# Antibody Fv variants against the addiction module toxin RelE

The target is the addiction module toxin RelE from the unclassified Microgenomates group.

Target sequence: MASYLVRIPRSVEKHLNKIPLPVQNRLLTALDKLNQDPSLGFKLKGKLAKYHKYRVGDYRILYAFDTKTKTIEILAIEHRQGVYK

Starting Fv, with the heavy chain (HC) and light chain (LC) each numbered sequentially: VH: QVQLQESGPGLVKPSETLSLTCTVSGGSISGFLIFVGWIRQPPGKGLEWIGSILPGTDIFYNPSLKSRVTISVDTSKNQFSLKMNSMTAADTAVYYCARERVHLNDDDGDDDSSVFEYWGQGTLVTVSS VL: QSALTQPPSVSGAPGQRVAISCTGSSANILGSNYVHWYQQLPRTAPKLLIYGSNKRPSGVPDRFSGSQSGTSASLVITGLQPEDEADYFCQSDEGDKPITVFGTGTKVTVL

Co-folded model of the target and the binder:
């Protein structure tokens, strides 16, 4: 299948750059996997139903995707504890 | 500290439109997973969710109120608003604004949550001729 | 017609344990959604007390605890104190829908 266009907002990219480099590399590898198949993440429920989360160690990639436009919006990359703020 | 404050008229005539504004300080209403919304409580009764908005993204309304409610956001003023048309005496209540916090659980099998962590003090709206 | 049913009132003496149930119709709590709890002191706004079934926000005393099983959830207050006299509301979502539902509310009276 054709890969998706992954959009990373500037604020998310800036946050990613502050994460320790070994974890950064694992997160970038995970983004490549989602580019190939965004259905790999866990679909959320309720008011969050259009969003997915993908686990990378202690971090979560939060995203939405649209199969018609073949786009992925990366909404946050957060340490599991930091998402609660 | 995130703080929320409702403002608007305390008295509305039957059939008129309620218009309330919530001003947020000490924190932003824009950003990912930041929902804001409105809950009301008739005197001596329980809480009723009116609606929630993820600014710039999605709006969710209580189905029983959806036909007469509009929630909107002004991110430049860090404010959000409620309009409710065709008010009746049954709409007399304390109206609260709130900001929701999303809690993502550690386990993939556990459900994630959006909870009303920050509440305004509430404003009584009376519908009377 | 609330989707989450709570007892209208419970009471206990200082130091005792009280429990408040929150019961959904079969769809609201079954397997899909966590239950959250709010404390509302007289003439004040509700305050988040328990989230994610059993988690306490910072500043909530450990005498408050929550649990959830099947179609019901429970808030337990141990070591009941006079300042715990308040209304308590559970909250969840309606099934898979993006609809927030509050419980009918329980008044806790400290004797």
């Amino acid at each position: 299948m054709a890969s998706y266009l992954v959009r990373i907002p500037r604020s998310v990219e800036k946050h990613l750059n502050k994460i320790p480099l070994p974890v950064q590399n694992r997160l970038l590898t995970a983004l490549d996997k989602l580019n190939q198949d965004p259905s790999l993440g866990f679909k959320l429920k309720g008011k969050l139903a259009k969003y997915h989360k993908y686990r990378v160690g202690d971090y979560r990639i939060l995203y939405a995707f649209d199969t018609k436009t073949k786009t992925i919006e990366i909404l946050a990359i957060e340490h599991r504890q930091g998402v609660y703020k | 500290q995130v703080q929320l404050q409702e403002s608007g008229p305390g008295l509305v005539k039957p059939s008129e439109t309620l218009s309330l504004t919530c001003t947020v300080s000490g924190g932003s209403i824009s950003g990912f997973l930041i929902f804001v919304g409105w809950i009301r409580q008739p005197p001596g009764k329980g809480l009723e969710w009116i609606g929630s908005i993820l600014p710039g993204t999605d709006i969710f309304y209580n189905p029983s109120l959806k036909s007469r409610v509009t929630i909107s956001v002004d991110t430049s003023k860090n404010q959000f608003s409620l309009k409710m048309n065709s008010m009746t005496a049954a709409d007399t209540a304390v109206y609260y604004c709130a900001r929701e916090r999303v809690h993502l659980n550690d386990d993939d099998g556990d459900d994630d949550s959006s909870v009303f962590e920050y509440w305004g003090q509430g404003t009584l709206v009376t519908v009377s001729s | 017609q609330s989707a989450l049913t709570q007892p209208p009132s419970v009471s206990g003496a200082p130091g005792q344990r009280v429990a408040i149930s929150c019961t959904g119709s079969s769809a609201n709590i079954l397997g899909s959604n966590y239950v959250h709890w709010y404390q509302q002191l007289p003439r004040t706004a509700p305050k988040l007390l328990i989230y994610g079934s059993n988690k306490r926000p910072s500043g909530v005393p450990d005498r408050f605890s929550g649990s959830q099983s099947g179609t019901s959830a429970s808030l337990v207050i141990t070591g009941l104190q006079p300042e715990d006299e308040a209304d308590y509301f559970c909250q969840s979502d309606e099934g898979d829908k993006p609809i927030t539902v509050f419980g009918t509310g329980t008044k806790v009276t400290v004797l």

All structures and binding effects described here are model predictions, and experiments might show otherwise.

## CDR-H3 and the target's basic residues

HC N105R is predicted to leave binding about the same. The asparagine only grazes target K53 and R60, and the arginine only grazes K53, so neither is closely engaged. Elsewhere, LC S32 gains hydrogen bonding to target K45 while HC D111 loses its salt bridge to that lysine. The starting design remains the parent sequence.

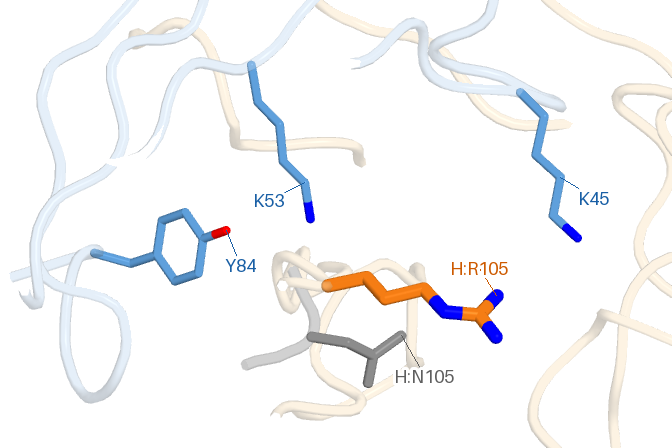
HC N105R with target K45, K53 and Y84, showing the old side chain in gray, the new one in orange and target residues in blue. Only one of the repeated predictions is pictured each time, with dashes for its possible hydrogen bonds; some don't hold up in repeat predictions, and the text doesn't count them.

Predicted binding is also essentially unchanged by HC D106E, which is not kept. Both acids lie against target R80 and make a backbone hydrogen bond with R60, so the extra methylene appears to be tolerated. A hydrogen bond from LC T100 to target K47 is lost without evident cost.

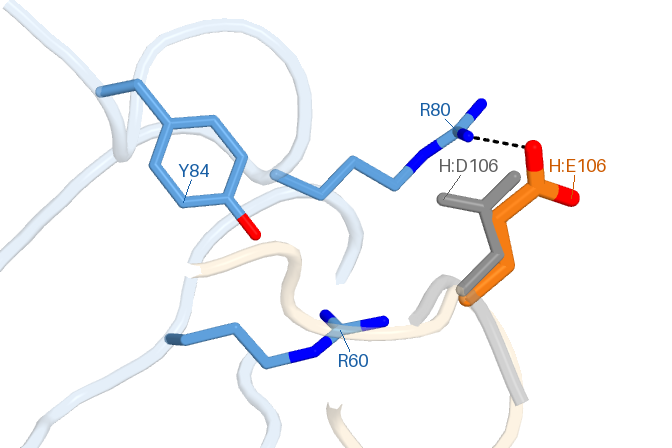
HC D106E with target R60, R80 and Y84.

## CDR-H2 and the surrounding loops

The variant combining HC D58N and F60I is predicted to impair binding and is dropped. HC D58 rests against target K50 and forms a salt bridge with it, whereas the neutral asparagine only brushes target Y51. The isoleucine preserves the contact of HC F60 with target K47, and LC D93 gains a hydrogen bond to the K47 backbone. The lost charge pair is a plausible cause, although the edits are not tested separately.

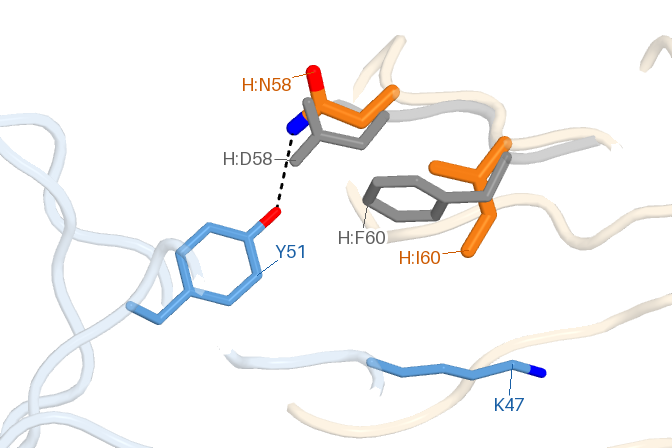
HC D58N and F60I with target K47 and Y51, the parent binder superimposed on the variant's pose.

LC K55I, in CDR-L2, has no appreciable effect on predicted binding. Neither side chain makes steady contact with the target, which probably explains the indifference. HC D106 gains a backbone hydrogen bond with target R55, but the parent sequence stays as it is.

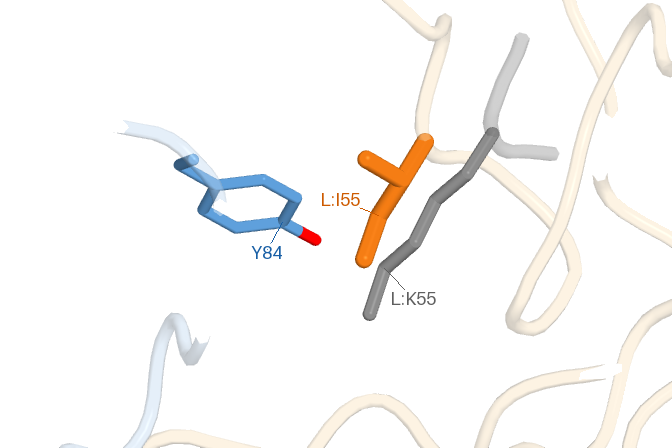
LC K55I with target Y84.

Together, HC F60N, E100S and D108G are predicted to impair binding severely, and all are discarded. In the parent sequence, HC F60 lies against target K47, HC E100 forms a salt bridge with it, and HC D108 skims target F42, K53 and R55. The variant cannot be placed on the target with confidence, so its contacts are unknown. Removing both nonpolar and charged partners of K47 may be responsible, though the glycine could also loosen CDR-H3.

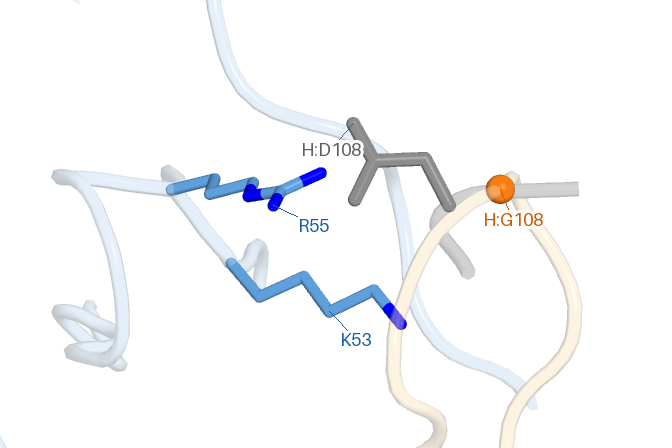
HC D108G with target K53 and R55.

HC D58P with LC S32D is predicted to impair binding, so the parent sequence stands. Proline cannot form the salt bridge of HC D58 and keeps only marginal contact with target K50. LC S32 lightly touches target K45, but the aspartate finds no steady partner despite its complementary charge. The result again suggests that pairing with K50 matters, without excluding a light-chain effect.

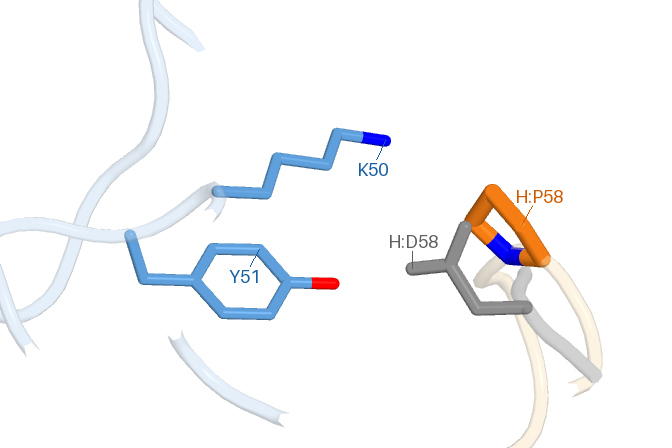
HC D58P with target K50 and Y51.

On its own, HC T57R is predicted to improve binding. The short threonine hardly reaches target K50 and Y51, whereas arginine extends to a salt bridge with target E73 and lies against L75. Its long aliphatic stem and charged tip seem well suited to an acid beside a hydrophobic patch. HC D108 also settles against target R55. This variant becomes the parent sequence.

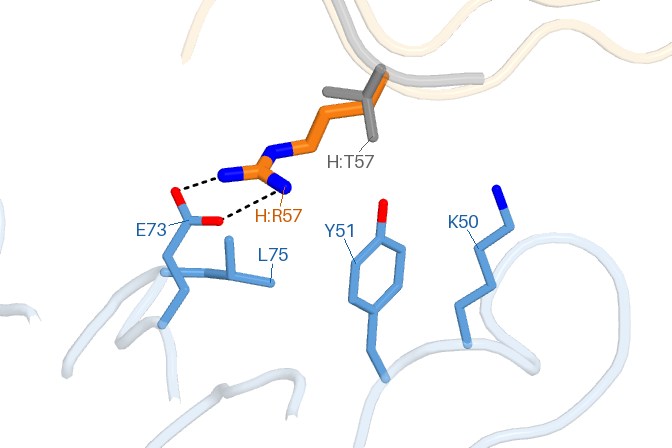
HC T57R with target K50, Y51, E73 and L75.

Combining HC R57M, HC D108M and LC Y51I is predicted to impair binding, and none is retained. Methionine at HC 57 meets target Y51 but gives up the E73 salt bridge and the L75 contact. HC M108 loses the aspartate's contacts with target F42 and R55, and LC I51, in the framework, loses the tyrosine's contact with target Y84. HC D106 also loses its backbone hydrogen bond with target R60. With losses at every edited site, the cost cannot be assigned to any one.

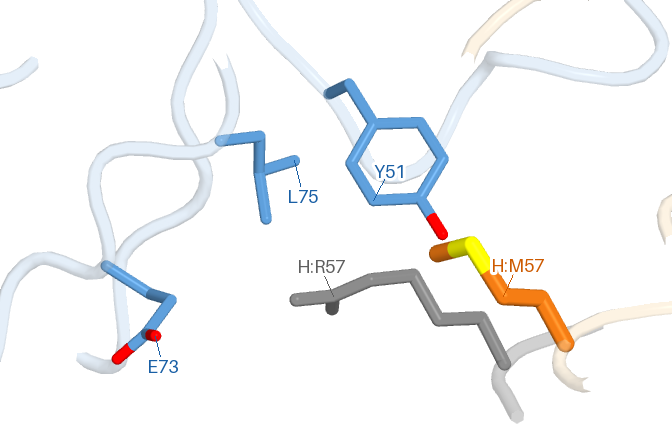
HC R57M with target Y51, E73 and L75.

## The heavy-chain loops around target K47 and L48

Binding is predicted to improve with HC F35L and V115T, and both enter the parent sequence. The phenylalanine contacts target K47 and L48, while the smaller leucine keeps only K47. HC 115 has no steady target contact in either form. Elsewhere, HC E100 closes against K47, HC G109 gains a backbone hydrogen bond with target K45, and HC D112 meets target L44, although HC R57 leaves L75 and HC D108 leaves R55. The edited residues' own contacts do not explain the gain, which may come from a resettling of CDR-H3.

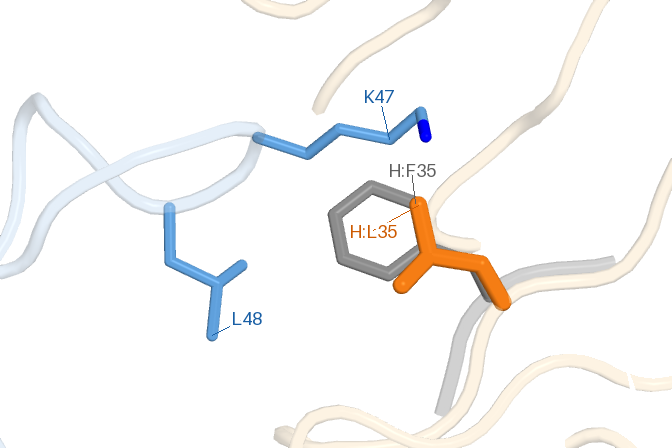
HC F35L with target K47 and L48.

HC S52L, V102W and D107Y together are predicted to impair binding greatly and are not adopted. Leucine at HC 52 touches target K47, as serine does, and HC 107 remains in only glancing contact with the target's basic residues. The tryptophan extends the valine's contact with target L48 to L44 and L62 and adds a backbone hydrogen bond with Y84. However, the pose shifts: HC L35 and W49 lose K47, and HC F32 loses L48, while LC N33 and D93 engage the target's G46–K47 loop. The added bulk may displace more useful contacts than it creates.

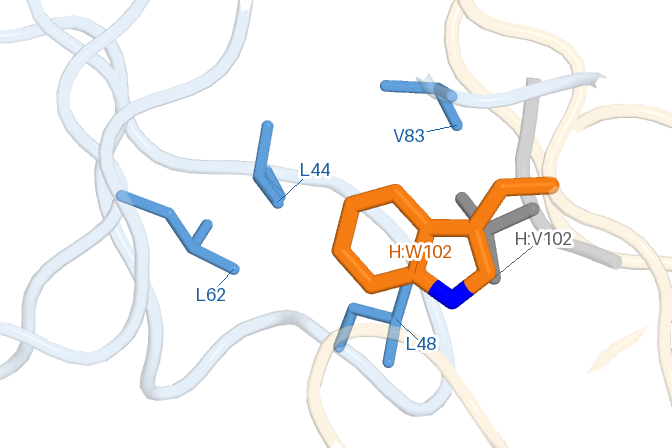
HC V102W with target L44, L48, L62 and V83.

A large impairment of binding is predicted for HC F32L, L54A and R57L, leaving the parent sequence unchanged. HC F32 spans target L48, Y51, L62 and L75, whereas the leucine reaches only A76. HC 54 exchanges slight contact with L48 and Y51 for slight contact with K47. HC L57 loses the E73 salt bridge and has no steady partner. New contacts from HC S52 and P55 apparently cannot offset the combined loss of hydrophobic coverage and charge pairing.

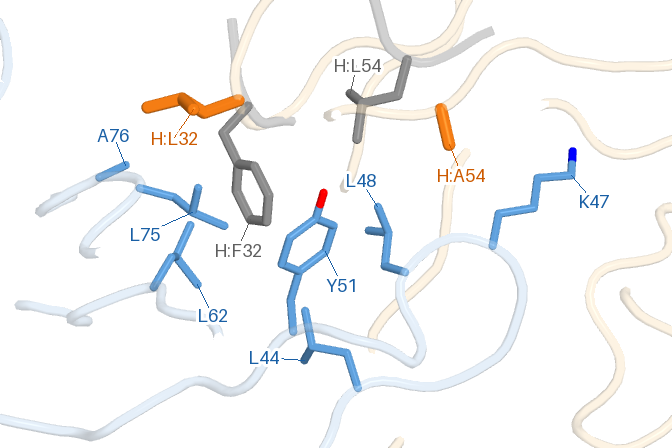
HC F32L and L54A with target L44, K47, L48, Y51, L62, L75 and A76.

HC S52N alone is predicted to impair binding sharply and is dropped. Asparagine still lies against target K47, and HC L54 gains contact with target Y51, but HC E100 loses its close packing with K47 and HC G109 its backbone hydrogen bond with K45. The site may have little room to spare, which would also fit the earlier variant carrying leucine there.

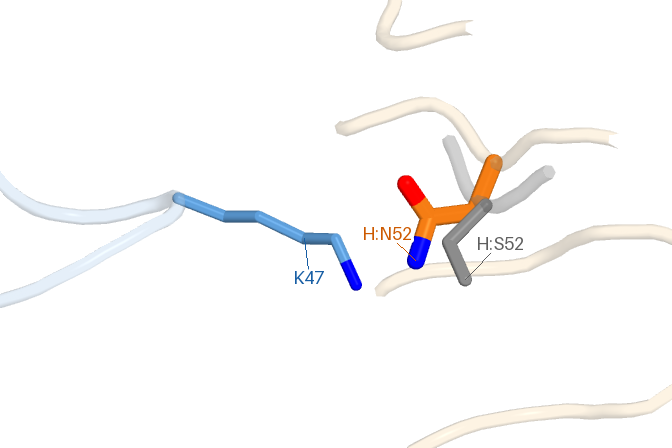
HC S52N with target K47.

## The target's hydrophobic patch and its charged borders

The combination of HC F32I, HC L104D and LC T100S is predicted to improve binding and becomes the parent sequence. The pose shifts, and the isoleucine contacts target L75 and A76 in place of the phenylalanine's broader footprint. HC L33 now covers target Y51 and L75, and HC L35 reaches L48. HC 104 leaves target R60 and L62 to lie against R80 and Y84, its new carboxylate forming a salt bridge with R80, while HC D106 gives up its own bridge to R80. LC S100 preserves the hydrogen bond to target K47. The new charge pairing and redistributed packing may both contribute, but no edit is isolated.

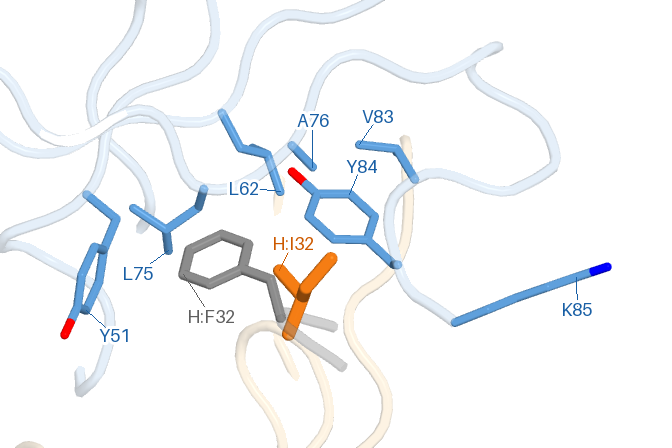
HC F32I with target Y51, L62, L75, A76 and V83–K85.

HC D58V is predicted to impair binding severely and is not kept. Valine loses the salt bridge and packing with target K50 and only brushes Y51 and L75. The pose moves, carrying HC I32 to target R60, L62 and E78, while HC L33 loses Y51 and L75 and HC L35 loses K47. As a lone edit, this is the clearest evidence that HC D58 helps hold the interface in register.

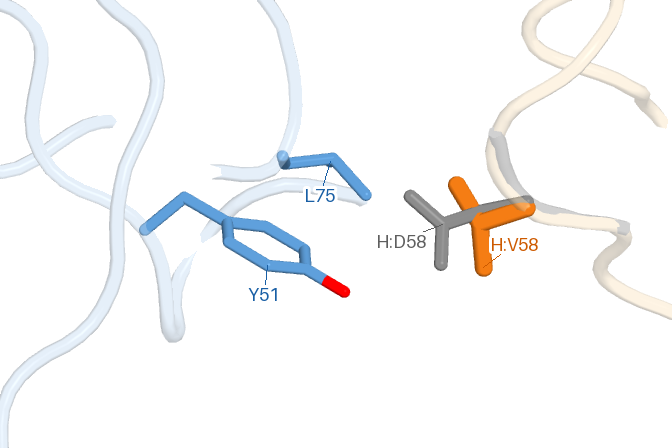
HC D58V with target Y51 and L75, the parent binder superimposed on the variant's pose.

The variant carrying HC R57T, D58K and D106T is also predicted to impair binding greatly and is set aside. Threonine at HC 57 keeps target L75 but loses Y51 and the E73 salt bridge. HC K58 places a positive charge near target K50. HC D106, which in this parent sequence forms salt bridges with target K53, R55 and R60, becomes a threonine that only grazes R55. The pose shifts, and HC L33 again leaves Y51 and L75. Poorer charge matching across these sites is the likely explanation.

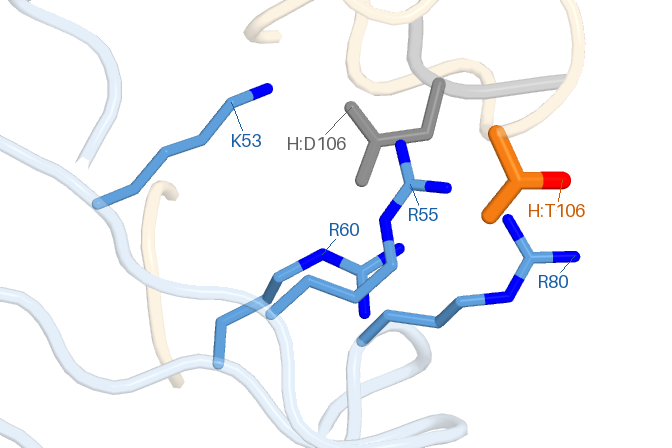
HC D106T with target K53, R55, R60 and R80.

## The interface as a whole

The best design carries HC F32I, F35L, T57R, L104D and V115T with LC T100S. Its modelled interface is confident, and it is predicted to bind far better than the starting design.

Final sequence: VH: QVQLQESGPGLVKPSETLSLTCTVSGGSISGILILVGWIRQPPGKGLEWIGSILPGRDIFYNPSLKSRVTISVDTSKNQFSLKMNSMTAADTAVYYCARERVHDNDDDGDDDSSTFEYWGQGTLVTVSS VL: QSALTQPPSVSGAPGQRVAISCTGSSANILGSNYVHWYQQLPRTAPKLLIYGSNKRPSGVPDRFSGSQSGTSASLVITGLQPEDEADYFCQSDEGDKPISVFGTGTKVTVL

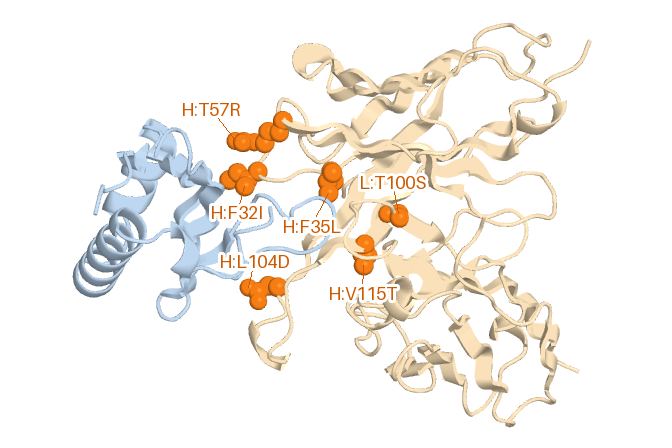
The final complex, with the target in pale blue, the binder in pale orange and side chains that differ from the start as orange spheres.

The predictions favor acidic side chains facing this target's many basic residues. HC D58 pairs with target K50, and every variant replacing it fares worse. In CDR-H3, HC D104 and D107 pair with target R80, HC D106 with K53, R55 and R60, HC D111 with K45, and HC D112 with K53. The useful opposite charge is HC R57, which reaches target E73.

Target K47 appears to want a snug enclosure, with nonpolar contact from HC L35, W49, F60 and LC P98, an acid at HC 100, a hydroxyl at LC 100 and a small serine at HC 52. Target L48, Y51, L75 and A76 are covered by the aliphatic side chains of HC I32, L33, L35 and L54, while HC V102 meets target Y84.

The predictions argue against removing the charges at HC 57 and 58, enlarging HC 52, or stripping K47 of its partners. Adding bulk at HC 102 or trimming HC 54 also looks unfavorable, although both are seen only alongside other edits.